The target is a DUF5615 domain-containing protein from the Cyanophyceae, or possibly one domain of it. Its site centres on the strand from Met105 to Ile109, with Trp74 on another strand, and helices carrying Cys64, Thr92 and Glu95.

Target sequence: MKIWVDAQPPPTLANWLSDTFSVEAYALRELSLRDAKDIEIFEAARSEGAIILTKDSDFIDLVCRLGIPPQILWLTCGNVTNRNLRQLLMLTLPEALEQLNQEMMMIEIGNINS

Starting antibody Fv: VH: QVQLVQSGAEVKKPGSSVKVSCKASGGTFSSYVISWVRQAPGQGLEWMGWIDVVHGFKNYAQKFQGRVIITADESSNTAYMELNSLKSEDTAVYYCAKSLGGPYNRGIYTLYMLLEIWGQGTMVTVSS VL: DIVLTQTPLSLPVSLGDQASISCRSSQSLDSSKGKNSLHWYLQKPGQSPKLLIYKVSNRASGVPDRFSGSGSGTDFTLKISRVEAEDLGVYFCSQEGGFTEHTFGAGTKLELK

Co-folded model of the target and the binder:
Amino acid sequence: MKIWVDAQPPPTLANWLSDTFSVEAYALRELSLRDAKDIEIFEAARSEGAIILTKDSDFIDLVCRLGIPPQILWLTCGNVTNRNLRQLLMLTLPEALEQLNQEMMMIEIGNINS
Amino acid sequence: QVQLVQSGAEVKKPGSSVKVSCKASGGTFSSYVISWVRQAPGQGLEWMGWIDVVHGFKNYAQKFQGRVIITADESSNTAYMELNSLKSEDTAVYYCAKSLGGPYNRGIYTLYMLLEIWGQGTMVTVSS
Amino acid sequence: DIVLTQTPLSLPVSLGDQASISCRSSQSLDSSKGKNSLHWYLQKPGQSPKLLIYKVSNRASGVPDRFSGSGSGTDFTLKISRVEAEDLGVYFCSQEGGFTEHTFGAGTKLELK
């Protein structure tokens, strides 16, 4: 499972995801896509069979218009520390990855705190 | 049990508009998508579009683009479908339908289009 | 746009018969995103449609095992091993192309001879 981490999440998140969840994760800068337009990233991810992990709603707008692939992991937890983001993902990402394996088009990971 | 309850039947004149409501209640679910499907008397099913009640993402079938407006009120978990410039051919039962999504997990939400739960339907009659 | 063609449009049966309904797609549904996107609905007289089979072959909750779905590519089939009175109504196949396209077949009316 390939995951492309958009620019808004912390730049070290891709390495942590790869180490923690046994996924193939890359930051966009590792793919020479850091400054690419959202449509260019979307089309490249489609060609490579990658999932886009983003805080940006523009990728959800794209998938609603153009369909999958790529599937989207959308983070709506707001501005959080890297530690709190990783803690959230430890709790939520195993199920989110299972839902993506069940061909869900987009998974939103939001704040689980009341 | 999750239920969808729609607004009551309406009789409209050609050229007017109609707005049908659809409220989701009961149970828990991981998808906020509500779709609209209509059925003319003695005819098949026709998809009109959908909305995510929480985020407002939406899409319309090409046939209805420019005439349909689908909206939502997150606080009441209600979707609305408004059809403008009504013609006699728009006489139909209008259904809302939704997916429950994947298993409910706090903090995980899905966009999924399986029409598992259907409203009771709203008859809209367009006659001069 | 994907067109679903159902055959037959009317299927007269006796109770206890086997029944078979075909749904043919104008394009293959075997793409990585379109695979398993073919569903079946039953609409009984005077009722809303109800989900019967999802993702080609999975029975929805409460659906008896006399209903089965199969197929791939462009050709899909719904079978009823022994028709009961409660099975009478109109059967629709449906496909979703994600959130961008949804289509229904014209329906097959399962009715008594």

Numbering is sequential along each chain. At the start, CDR-H3 pairs its backbone with target Met106, Glu108 and Gly110, while CDR-H2 and CDR-L3 meet around target Cys64. Every structure and binding outcome here is a computational prediction, not a measurement.

## Heavy-chain Gly107 to His

Changing heavy-chain Gly107 to His, in CDR-H3, gives a mutant that ranks far higher than the start. Glycine offers only a backbone hydrogen bond to target Gly110. Histidine keeps it, adds another to the same backbone, and packs against target Leu88 and Thr92. A ring that can both pack and hydrogen-bond probably suits space that glycine leaves empty. The loop also adjusts: heavy-chain Pro103 reaches target Ile112, and heavy-chain Tyr104 replaces Asn105 against target Glu95. This mutant becomes the working design.

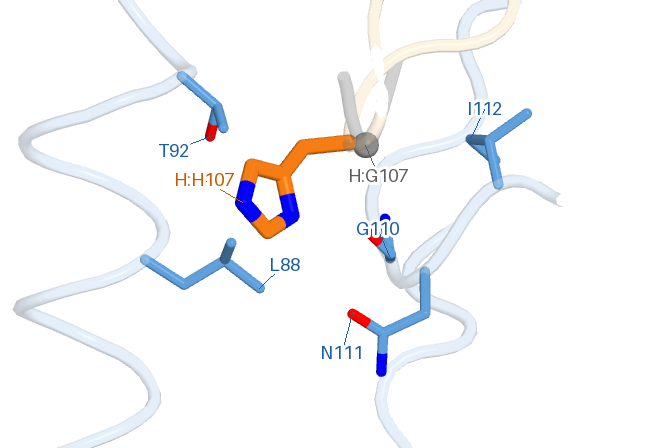
Heavy-chain Gly107 to His near target Leu88, Thr92 and Gly110, with the old side chain gray, the new one orange and target residues blue. The close-ups each come from a single predicted structure, whose polar contacts are dashed; the discussion ignores those that don't recur across predictions.

## Light-chain Gly97 to Asn

With light-chain Gly97 changed to Asn, in CDR-L3, the mutant is predicted to bind worse than the working design. Glycine only grazes target Gly67, whereas asparagine packs on it and hydrogen-bonds to the backbone of target Ile68. Light-chain Lys35 also gains a salt bridge to target Glu103. These gains leave the decline unexplained, and Gly97 stays.

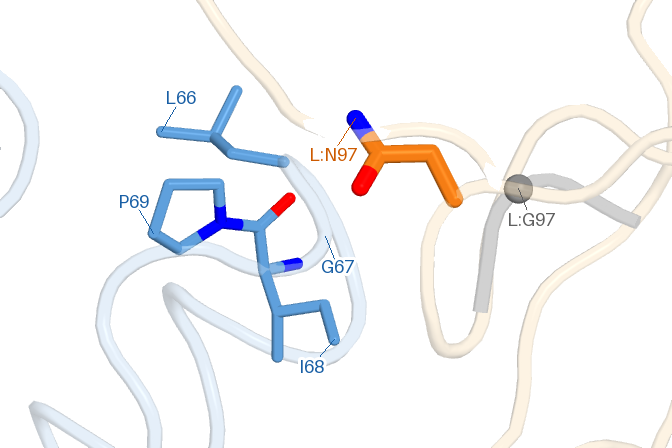
Light-chain Gly97 to Asn beside target Gly67 and Ile68.

## Heavy-chain Thr110 to Leu

Substituting heavy-chain Thr110 to Leu lowers the ranking. Both side chains pack on target Gln99, Met104 and Ile107, but heavy-chain Tyr104 loses touch with that glutamine. The larger leucine may crowd the spot, and beta-branched threonine may better suit this strand-like part of CDR-H3. Threonine is retained.

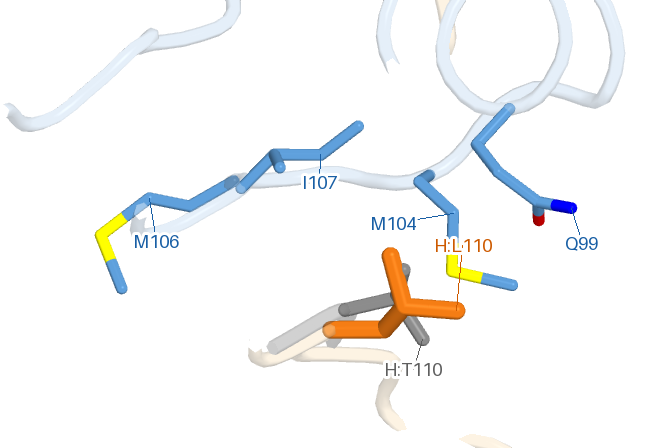
Heavy-chain Thr110 to Leu among target Gln99, Met104 and Ile107.

## Heavy-chain His55 to Gly

The heavy-chain His55 to Gly mutant, in CDR-H2, is predicted to bind far worse. Histidine rests against target Trp74, while glycine makes no lasting contact. Losing this ring-to-ring packing is the likely cost, and a new contact between heavy-chain Phe57 and target Asp61 does not compensate. His55 stays.

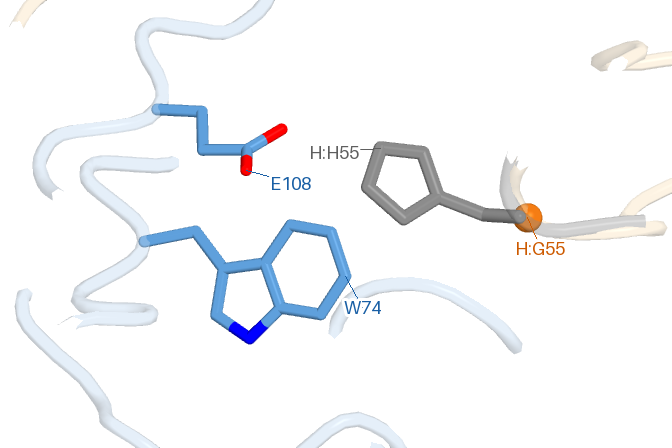
Heavy-chain His55 to Gly beside target Trp74 and Glu108.

## Heavy-chain Tyr104 to Val

Heavy-chain Tyr104 to Val leaves the ranking essentially unchanged. Tyrosine hydrogen-bonds to target Glu95 and packs on it and Gln99; valine keeps only the packing on Glu95. The hydrogen bond seems dispensable, perhaps because water serves the glutamate equally well. The working design keeps tyrosine.

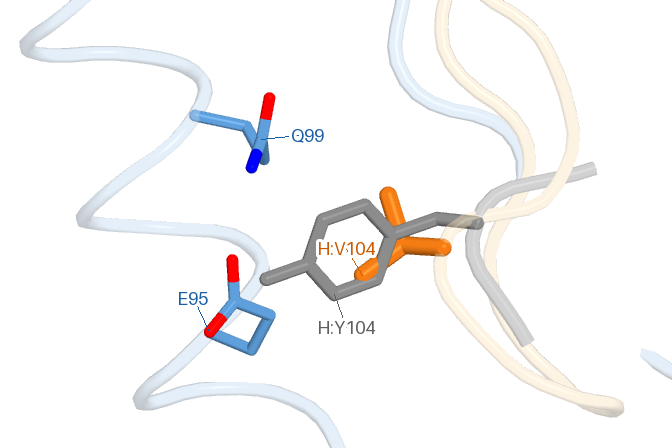
Heavy-chain Tyr104 to Val near target Glu95 and Gln99.

## Light-chain Gly97 to Lys

When light-chain Gly97 goes to Lys, predicted binding is about the same. Glycine's faint touch on target Gly67 disappears, and lysine finds no stable partner, while contacts around target Met105 reshuffle. Glycine is evidently not essential: flexible lysine may escape into solvent, whereas asparagine sits against the target, perhaps at some strain. The substitution is not carried forward.

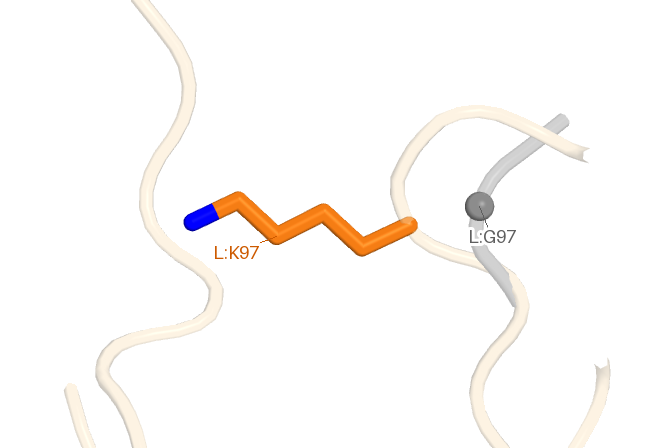
Light-chain Gly97 to Lys, with the old binder laid onto the new pose and no target residue close enough to draw.

## Heavy-chain Tyr112 to Phe

The mutant with heavy-chain Tyr112 changed to Phe ranks lower. Either ring packs on target Met104 and Met105, and nothing else shifts, so the contacts give no explanation. The hydroxyl might help through solvation or by supporting CDR-H3. Tyrosine remains.

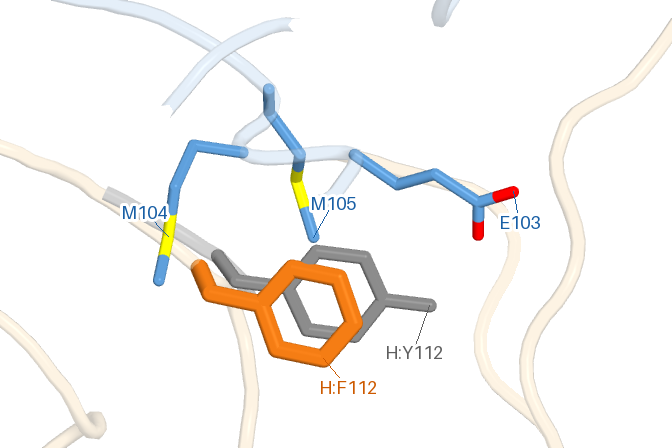
Heavy-chain Tyr112 to Phe beside target Glu103, Met104 and Met105.

## Heavy-chain Met113 to Lys

Changing heavy-chain Met113 to Lys makes predicted binding much worse. Lysine still packs on target Met105, as methionine does, but heavy-chain Tyr112 loses that residue and light-chain Phe99 loses target Val63 and Cys64. A new backbone hydrogen bond from light-chain Gly98 to target Ile68 does not make up for it. The charged side chain probably disturbs a hydrophobic cluster shared by both antibody chains, and methionine is kept.

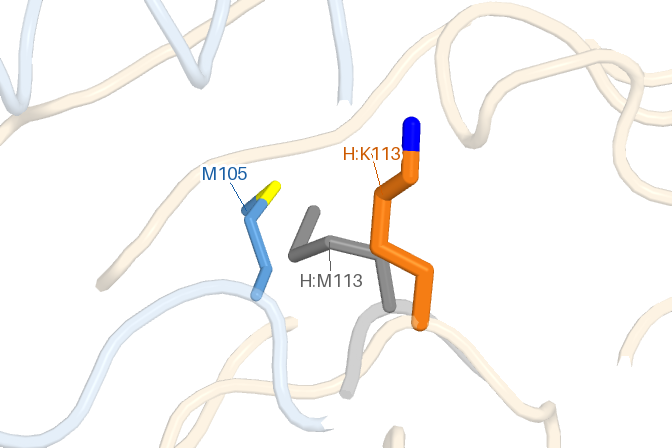
Heavy-chain Met113 to Lys against target Met105.

## Heavy-chain Ile108 to Val

Heavy-chain Ile108 to Val ranks far below the working design. Isoleucine packs on both Thr92 and Glu95 of the target helix; valine, one carbon shorter, reaches only Thr92. Such a large effect from so small a change suggests a close fit that needs isoleucine's length. Ile108 stays.

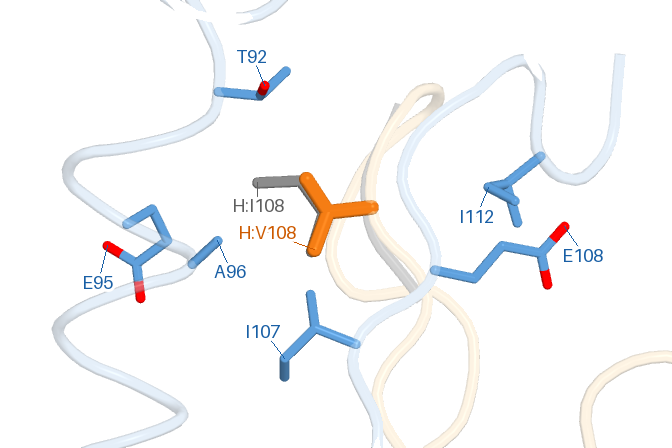
Heavy-chain Ile108 to Val near target Thr92, Glu95 and Ile107.

## Heavy-chain Met113 to Trp

With heavy-chain Met113 changed to Trp, the mutant is predicted to bind worse. Packing on target Met105 persists, but heavy-chain Tyr112 and light-chain Phe99 lose the same contacts as with lysine. The smaller penalty suggests that bulk is easier to accommodate here than charge, though slim, flexible methionine beats both and is retained.

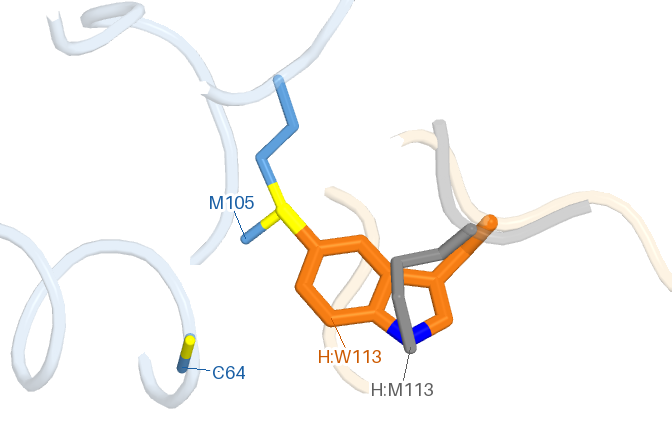
Heavy-chain Met113 to Trp near target Cys64 and Met105.

## Heavy-chain Leu100 to Gln

The ranking drops when heavy-chain Leu100, near the base of CDR-H3, goes to Gln. Neither side chain holds a contact with the target, so the effect is presumably indirect. Leucine may provide nonpolar support for the loop that an amide cannot. The working design is unchanged.

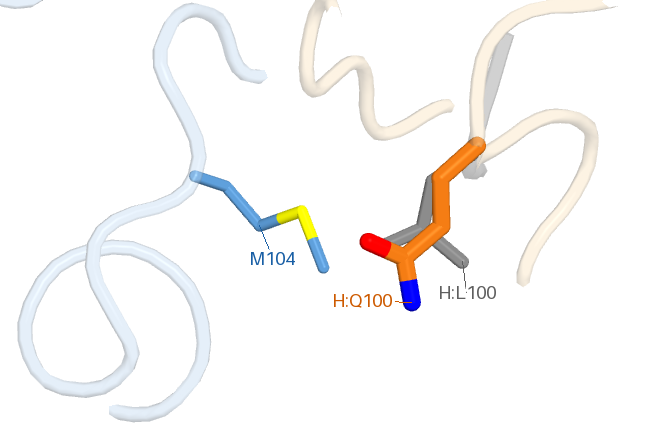
Heavy-chain Leu100 to Gln, shown with target Met104.

## Light-chain Phe99 to Ile

Light-chain Phe99 to Ile, in CDR-L3, is predicted to bind much worse. Phenylalanine spans target Val63, Cys64, Ile68 and Met105, whereas isoleucine touches only Val63 and Cys64. Hydrophobicity alone seems insufficient, since bridging helix, loop and strand apparently takes the reach of the ring. Phe99 is kept.

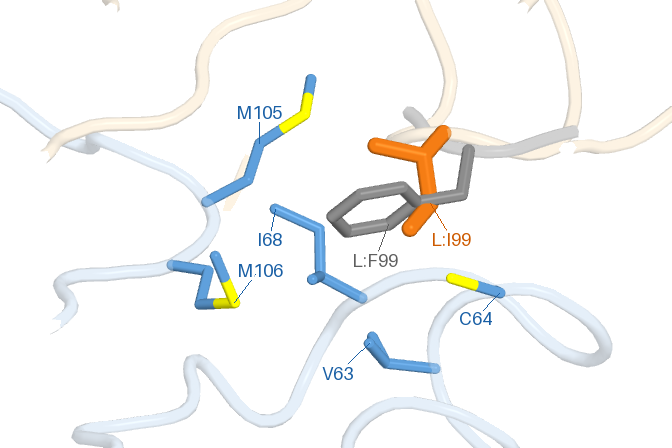
Light-chain Phe99 to Ile among target Val63, Cys64, Ile68 and Met105.

## Heavy-chain Leu100 to Asp

The heavy-chain Leu100 to Asp mutant ranks far lower. Like leucine, aspartate has no steady partner on the target, yet heavy-chain Tyr112 loses target Met105 and light-chain Phe99 loses target Val63. Together with the glutamine result, this suggests a supporting position that dislikes polarity and tolerates a negative charge even less. Leucine stays.

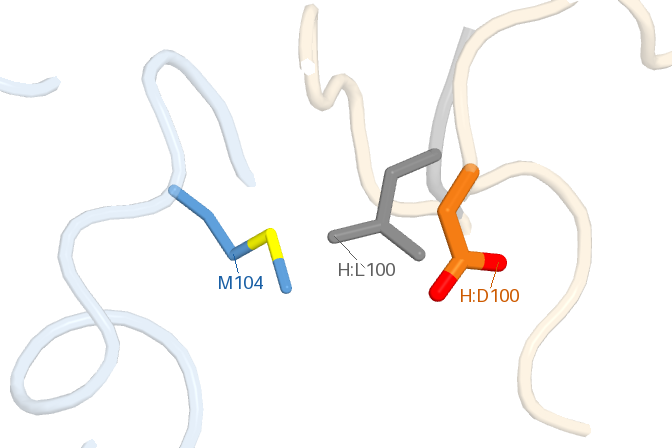
Heavy-chain Leu100 to Asp, shown with target Met104.

## Heavy-chain Tyr109 to Arg

Substituting heavy-chain Tyr109 to Arg gives a mutant predicted to bind better. Arginine preserves tyrosine's backbone hydrogen bond to target Glu108 and its packing on Glu108 and Ile112, and adds a salt bridge to the glutamate. Heavy-chain His55 now packs on that glutamate too. The gain probably comes from pairing the charge while the long aliphatic stem maintains the packing. This becomes the working design.

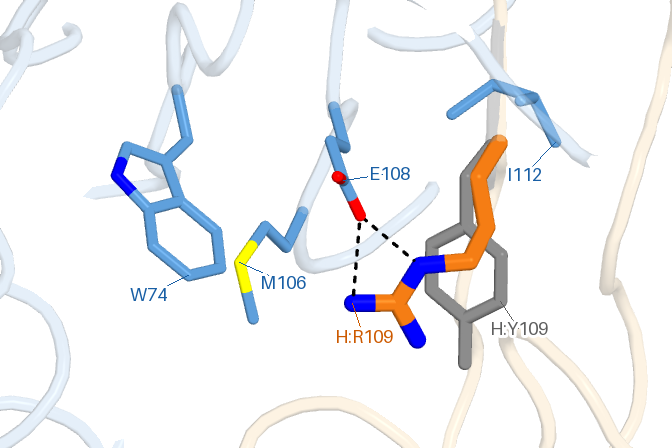
Heavy-chain Tyr109 to Arg near target Trp74, Glu108 and Ile112.

## Light-chain Lys33 to Leu

Light-chain Lys33 to Leu, in CDR-L1, ranks about level with the working design. Lysine packs on target Pro69, while leucine contacts target Ile68 and Gln71 instead. Light-chain Lys55 also gains a salt bridge to target Glu103. This looks like an even trade at the rim of the site, and lysine is retained.

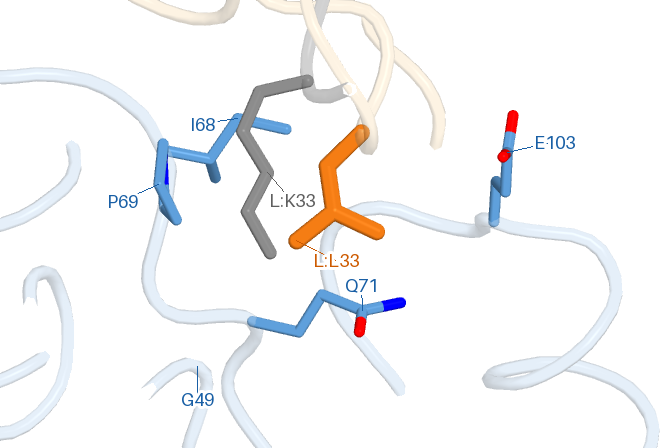
Light-chain Lys33 to Leu near target Ile68, Pro69 and Gln71.

## What the target asks of a binder

The best design carries heavy-chain Gly107 to His and Tyr109 to Arg. It ranks far higher than the start, and its interface is predicted with confidence.

Final Fv: VH: QVQLVQSGAEVKKPGSSVKVSCKASGGTFSSYVISWVRQAPGQGLEWMGWIDVVHGFKNYAQKFQGRVIITADESSNTAYMELNSLKSEDTAVYYCAKSLGGPYNRHIRTLYMLLEIWGQGTMVTVSS VL: DIVLTQTPLSLPVSLGDQASISCRSSQSLDSSKGKNSLHWYLQKPGQSPKLLIYKVSNRASGVPDRFSGSGSGTDFTLKISRVEAEDLGVYFCSQEGGFTEHTFGAGTKLELK

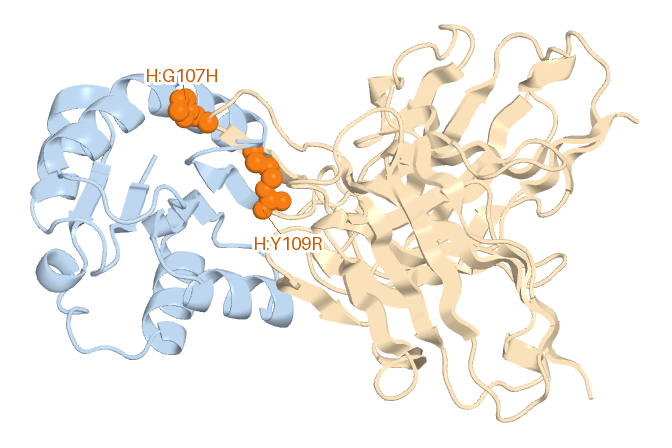
The final complex, with the target pale blue, the binder pale orange and side chains that differ from the start as orange spheres.

The predictions favor a CDR-H3 that pairs its backbone along the target strand and matches the surface on either side. In the heavy chain, that means histidine at 107 against target Leu88 and Thr92, isoleucine at 108 reaching target Glu95, arginine at 109 opposite target Glu108, and compact threonine at 110. Heavy-chain His55 is favored against target Trp74.

Around target Met105, they favor close, uncharged packing from heavy-chain Tyr112 and Met113 and light-chain Phe99, with heavy-chain Leu100 apparently supporting the loop. Heavy-chain 104 and light-chain 33 tolerate the alternatives tried, while light-chain 97 accepts lysine but not asparagine.

The changes to avoid, by these predictions, are trimming heavy-chain His55, Ile108 or Tyr112 or light-chain Phe99, enlarging heavy-chain Thr110 or Met113, and placing charge at heavy-chain 113 or polarity at heavy-chain 100. Extra contacts alone do not ensure better predicted binding.